# Nanobody variants against UPF0235 protein BHV42_02365

The nanobody covers a face of the bacterial UPF0235 protein BHV42_02365 that is built mainly from β-strands. Exposed aliphatic side chains there sit alongside charged ones and a loop carrying a lysine and an aspartate. All structures and binding effects described here are predicted by computation, and none is measured at the bench.

Target sequence: MLKATKDGQVLLLRISPNASKNKIIKTSDGIKIKITAQPIDGKANKALIEFLSKQFKVPKSYFEIIRGETSKDKSVLINNIDAEKVNQINEMLNNIK

Starting nanobody: ELQLVESGGGLVQAGGSLTVSCAASGDISRYIIMGWSRQAPGKERELVAEIFDLGFTIYADTVKGRFTISRDNAKNTLYLQMNSLKPEDTAMYYCAAFYTRRYSGGKIHWGQGTQVTVSG

Here is the predicted structure of the unmutated complex.
């Protein structure tokens, strides 16, 4: 679920790099993102932003990693999204098996 | 530049409680995330707890149910209430504050630390 802040909505997630395909997984501990990119020279972070941008239909420029740049546990800020988009994203995340 | 000063550390017996505080020299309401980390001798610094500007909290598994983080923006102070303390909680405890790149270029502000020692 997205967490509201004064600057936008924050998604808490864990990255699993070197995966066979990009995928969002819901676990008991939260949201995990499988990313095919290797965790080298920020490639996994770039691939993560591109994947989230496509999944949520939100421009890449609205995303900022505000914590965990070099960690698998990340806090990603999503700027400039309205309440309807927030509800759409939360519904999408809730519907993940 | 923001200055963070921890206090309230000390010696406590196992099973006891302690509150550590982090006083900031400036307005902490600008920071999205503040938190506590700790470092025991010979170990890497590890995350203990974080709190977001609107109240959402995150805890390390090792402290869940025992520790409570809070922030008082009016007093520019961050707190960590530690209950049911164990010898394994012995460490130097550090306060931290985070900005987004829009506010500070992603700089992390760290305090000097306060020692917590749990005996017995």
């Amino acid at each position: 679920m997205l967490k509201a802040t004064k600057d936008g909505q924050v998604l808490l997630l864990r990255i699993s790099p070197n995966a066979s395909k990009n995928k969002i997984i819901k676990t008991s501990d939260g949201i995990k993102i499988k990313i095919t990119a290797q965790p080298i020279d920020g490639k996994a972070n770039k691939a993560l932003i591109e994947f989230l941008s496509k999944q949520f239909k939100v421009p890449k420029s609205y995303f900022e990693i505000i914590r965990g740049e070099t960690s698998k546990d990340k806090s990603v800020l999503i700027n400039n999204i309205d309440a309807e988009k927030v509800n759409q994203i939360n519904e999408m995340l809730n519907n993940i098996k | 530049e923001l200055q963070l000063v921890e206090s309230g550390g000390g010696l406590v017996q196992a099973g006891g409680s302690l509150t550590v505080s982090c006083a900031a020299s400036g307005d902490i309401s600008r920071y999205i995330i503040m938190g506590w980390s700790r470092q025991a001798p010979g170990k890497e610094r590890e995350l203990v707890a974080e709190i977001f500007d609107l109240g959402f909290t995150i805890y390390a598994d090792t402290v869940k149910g025992r520790f409570t983080i809070s922030r008082d923006n009016a007093k520019n102070t961050l707190y960590l209430q530690m209950n049911s303390l164990k010898p394994e909680d012995t460490a130097m405890y550090y306060c931290a504050a985070f900005y987004t790149r829009r506010y500070s270029g992603g700089k992390i502000h760290w305090g000097q630390g306060t020692q917590v020692t749990v005996s017995g």

At the start, the binder's CDR1 and CDR2 meet the target's T5–D7 stretch. Binder F52 rests on target V10 and L12, binder E50 forms a salt bridge with target R67, and CDR3 lies against target E64 and I66. Every mutation is in the binder and is judged against the current lead, the best design so far.

## Y99→G

Removing this CDR3 side chain is predicted to boost binding greatly. Y99 has no stable contact with the target, and G99 only grazes target E64 and I66. Nearby, binder R101 gains hydrogen bonds to the backbone of target S61 and F63, while binder L54 loses contact with target K6. Glycine's small size and flexibility may let CDR3 settle more favorably against the target. This variant becomes the current lead.

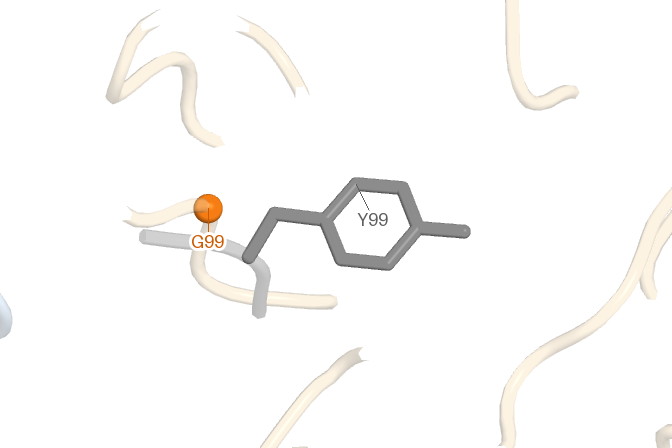
Y99→G, with the old side chain in gray and the new residue in orange; target residues, blue in close-ups, are too distant to appear here. Here and below, any dashes link polar atoms that lie close in one sampled model; the text goes by what most predictions agree on, which may be fewer bonds.

## D53→T

This CDR2 variant is expected to be a much weaker binder. D53 sits against target T5 and K6 and hydrogen-bonds to the K6 backbone, whereas threonine only brushes them. New contacts from binder F52 to target L12 and binder R101 to target E64 do not compensate. The aspartate's fit against this backbone appears important, and the lead keeps it.

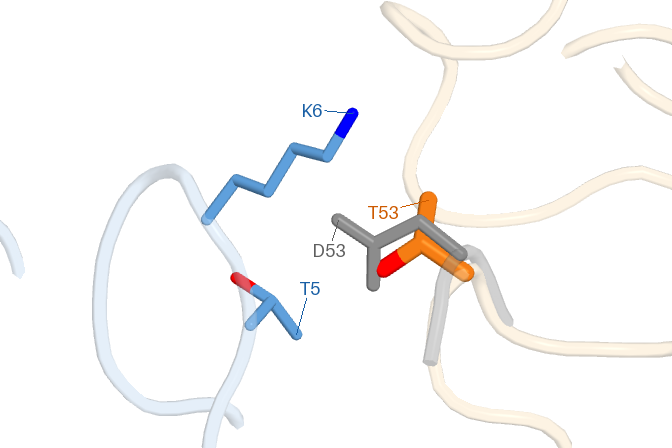
D53→T beside target T5 and K6.

## I32→H

Predicted affinity is lower with histidine at this CDR1 position. I32 contacts target T5, K6, D7 and I66. Histidine adds a hydrogen bond to D7 but gives up K6 and I66, and binder S29 loses its backbone hydrogen bond to target K6. An aliphatic side chain probably spans the target's loop and strand better than a polar ring does. I32 stays.

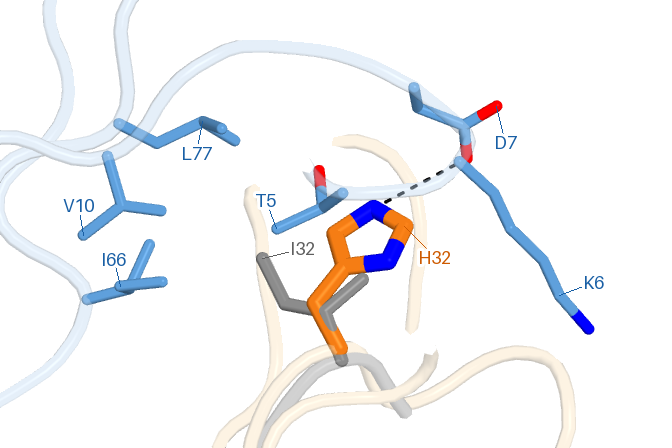
I32→H among target T5, K6, D7, V10, I66 and L77.

## T100→W

Tryptophan in this part of CDR3 is far inferior by the score. T100 leans on target I66, and the indole extends that contact to target D7 and E64. However, binder R101 loses its hydrogen bonds to target S61 and F63 and its packing against E64, while binder D53 ends up near the like-charged target D7. The bulky ring seems to disturb its neighbors, and the mutation is dropped.

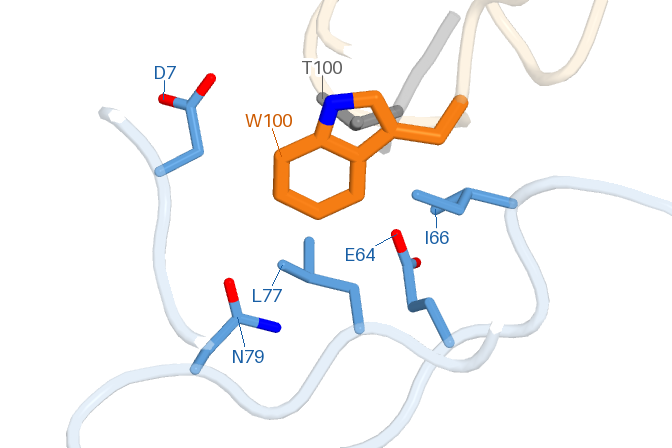
T100→W with target D7, E64, I66, L77 and N79.

## R30→K

Predicted binding is essentially unchanged by this CDR1 swap. Arginine and lysine are both positive and both only skim target K6 and D7, so there is probably little to gain or lose. The lead retains R30.

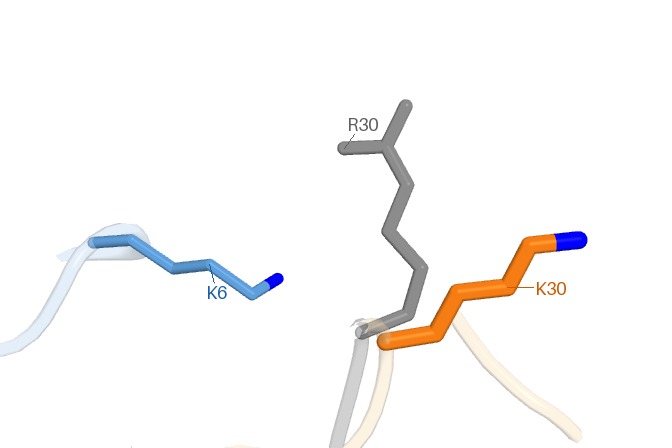
R30→K near target K6.

## D53→S

Serine is predicted to diminish binding sharply. Like threonine, it makes only glancing contact with target T5 and K6 and lacks the hydrogen bond to the K6 backbone. Since serine is unbranched, threonine's branching is unlikely to be the whole problem: a short, neutral hydroxyl seems a poor substitute for this carboxylate. D53 remains.

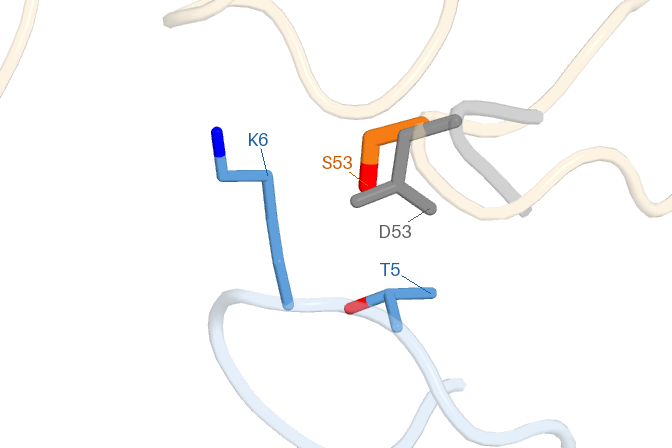
D53→S beside target T5 and K6.

## F56→V

A weaker binder is expected from this CDR2 mutation. The phenyl ring lies against target K3 and L12, while valine holds no lasting contact. It is probably too short to cover the leucine and the hydrocarbon portion of the lysine. The lead keeps F56.

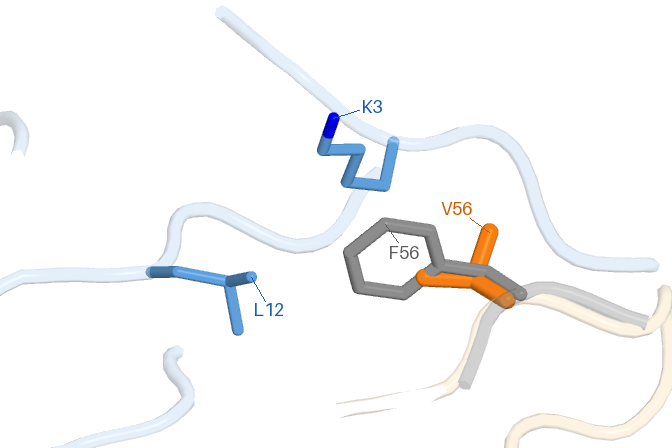
F56→V with target K3 and L12.

## F56→Y

Tyrosine at the same position is about level with the current lead by the score. It preserves the contacts with target K3 and L12, and binder F52 now also reaches K3. Together with the valine result, this suggests that the ring's reach matters and the hydroxyl adds little. The mutation is not carried forward.

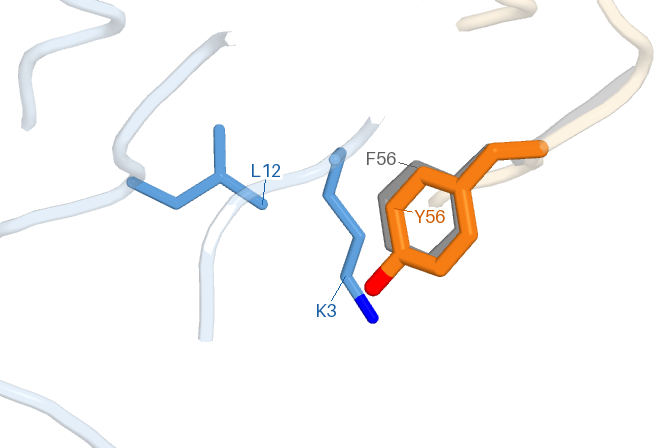
F56→Y with target K3 and L12.

## Y103→F

Removing this CDR3 hydroxyl leaves predicted affinity about the same. In the current lead Y103 rests against target D7. Phenylalanine has no persistent contact, while binder R101 gains a salt bridge to target E64. Either the lost contact is minor or the two changes offset each other. Y103 stays.

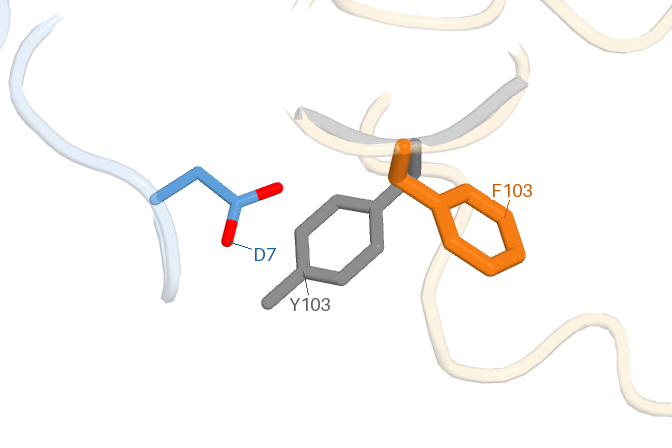
Y103→F near target D7.

## F52→T

This CDR2 variant is expected to bind about as well as the current lead. Threonine trades the ring's contact with target V10 for contact with T5 and a hydrogen bond to the A4 backbone. The binder's framework residue L47 meets target L12 and R67, and binder E50 hydrogen-bonds to target S75. In exchange, binder I32 loses target I66 and binder F56 loses target L12. Gains and losses apparently balance, and F52 is retained.

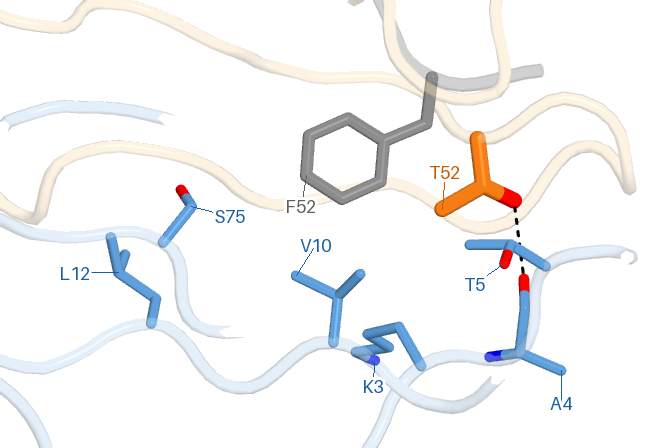
F52→T among target K3, A4, T5, V10, L12 and S75.

## T100→Y

Tyrosine here is predicted to diminish binding. It keeps threonine's contact with target I66 and adds D7 and L77, so the contacts alone do not explain the decline. With tryptophan also unfavorable, the position may be poorly suited to large aromatic rings. The lead keeps T100.

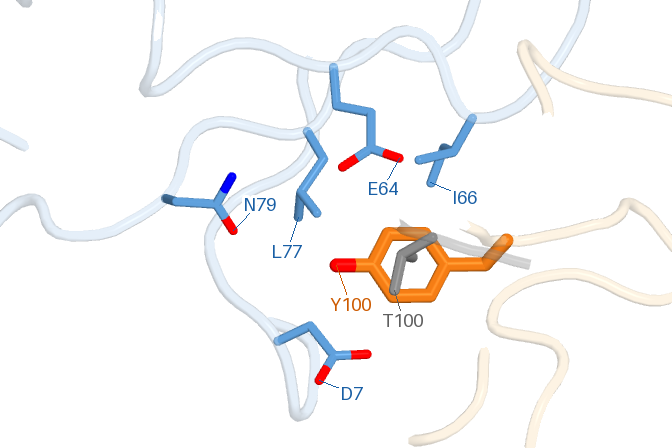
T100→Y with target D7, E64, I66, L77 and N79.

## R30→N

By the score, asparagine is neither superior nor inferior. It replaces arginine's marginal contacts with a hydrogen bond to target K6. Binder Y103 also gains a hydrogen bond to K6, but binder S29 loses its own. Bonding around this lysine seems to rearrange without net benefit, and R30 stays.

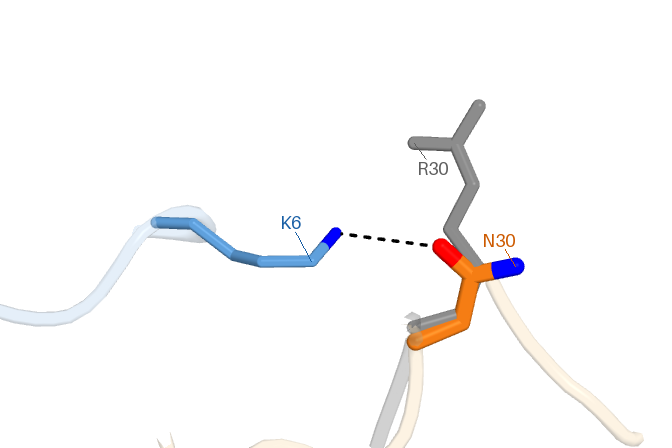
R30→N near target K6.

## D53→E

Predicted affinity is far lower with the longer acid. Glutamate retains the charge, the contacts with target T5 and K6, and the hydrogen bond to the K6 backbone. Binder L54 loses target T5 and binder F52 gains target L12, changes that hardly account for so large a drop. The extra methylene may make the same bond possible only with strain. Taken with threonine and serine, this suggests that both length and chemistry matter, and D53 is kept.

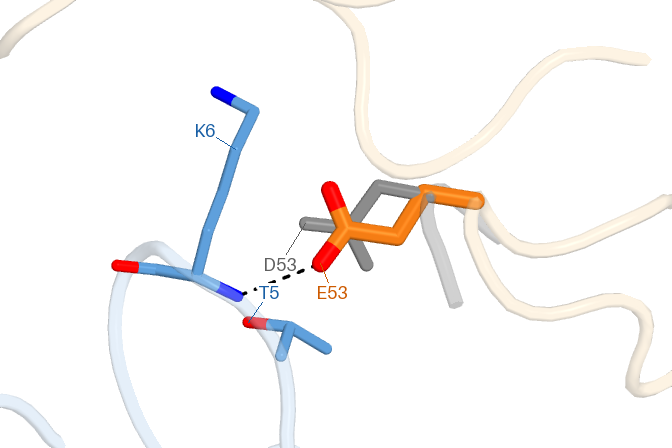
D53→E beside target T5 and K6.

## F52→Y

Adding a hydroxyl to this CDR2 ring is predicted to boost binding. Y52 still rests on target V10 and now hydrogen-bonds to target S75. The advantage probably comes from adding a polar bond while keeping the hydrophobic contact, whereas threonine exchanges one set of contacts for another. This variant, Y99→G + F52→Y, becomes the current lead.

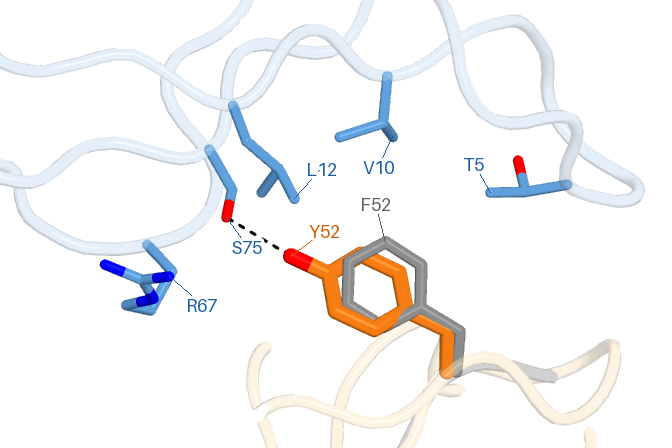
F52→Y among target T5, V10, L12, R67 and S75.

## I58→N

Asparagine at this CDR2 position is superior by the score. Both side chains contact target L12, so the differences lie elsewhere. Binder L47 meets target R67, and binder T100 exchanges its contact with target I66 for a hydrogen bond to target D7. Less favorably, binder I32 loses target L77 and the framework's D61 approaches the like-charged target D29. A small shift in how the nanobody sits may be responsible, but these mixed changes give no clear explanation. The mutation joins the current lead.

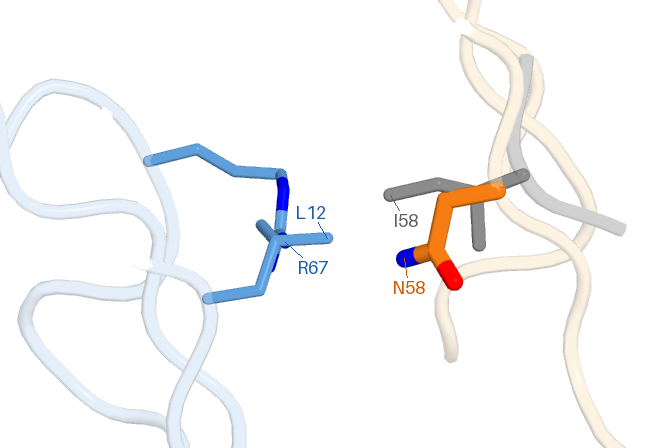
I58→N with target L12 and R67.

## Y52→D

Aspartate in place of this tyrosine is expected to make a far weaker binder. No reliable bound arrangement emerges, so its contacts cannot be described. A short, charged side chain would plausibly forfeit both the packing against target V10 and the reach to S75, and would be costly to bury beside hydrophobic residues. Y52 stays.

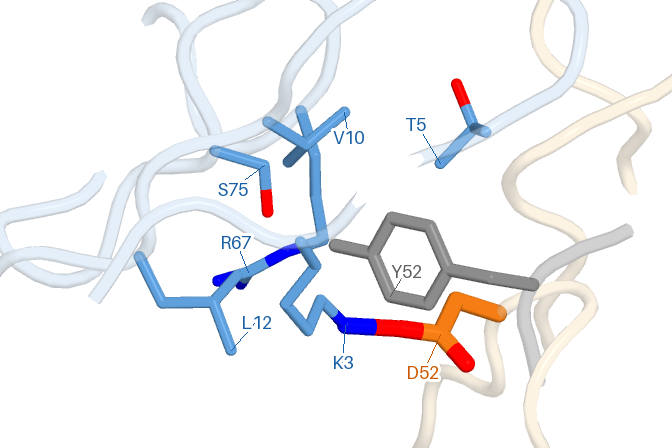
Y52→D with target K3, T5, V10, L12, R67 and S75.

## Y99→G + F52→Y + I58→N

The best design overall carries these three mutations. Its predicted affinity is far higher than that of the starting nanobody, and its interface is modelled with confidence.

Final nanobody: ELQLVESGGGLVQAGGSLTVSCAASGDISRYIIMGWSRQAPGKERELVAEIYDLGFTNYADTVKGRFTISRDNAKNTLYLQMNSLKPEDTAMYYCAAFGTRRYSGGKIHWGQGTQVTVSG

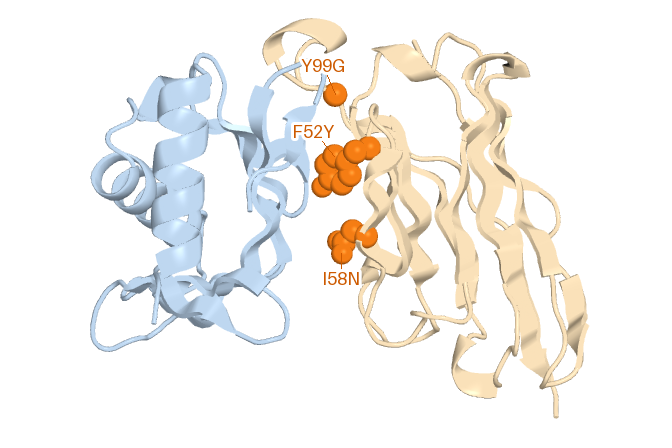
The final complex, with the target in pale blue, the binder in pale orange and the side chains that differ from the start as orange spheres.

## What this target wants from a binder

At the target's T5–D7 stretch, the predictions favor aspartate at binder position 53, hydrogen-bonded to the K6 backbone. Even the similar glutamate is strongly disfavored. Binder position 32 does better with isoleucine, which also reaches target I66, than with histidine.

On the strands, the predictions favor an aromatic ring at binder position 56 over target K3 and L12, and tyrosine at 52 to combine packing against target V10 with a hydrogen bond to S75. Asparagine is preferred to isoleucine at binder position 58, for uncertain reasons. The salt bridge from binder E50 to target R67 appears in both the starting and final designs, although no variant tests it.

In CDR3, smaller residues are favored: glycine at 99 and threonine at 100, next to R101 as it engages target S61 and E64. Binder positions 30 and 103 tolerate the substitutions tried. The changes to avoid are large rings at 99 or 100, a short side chain at 56, aspartate at 52 and replacement of D53. Extra contacts alone do not ensure higher predicted affinity, so each mutation is best judged together with its effect on neighboring residues.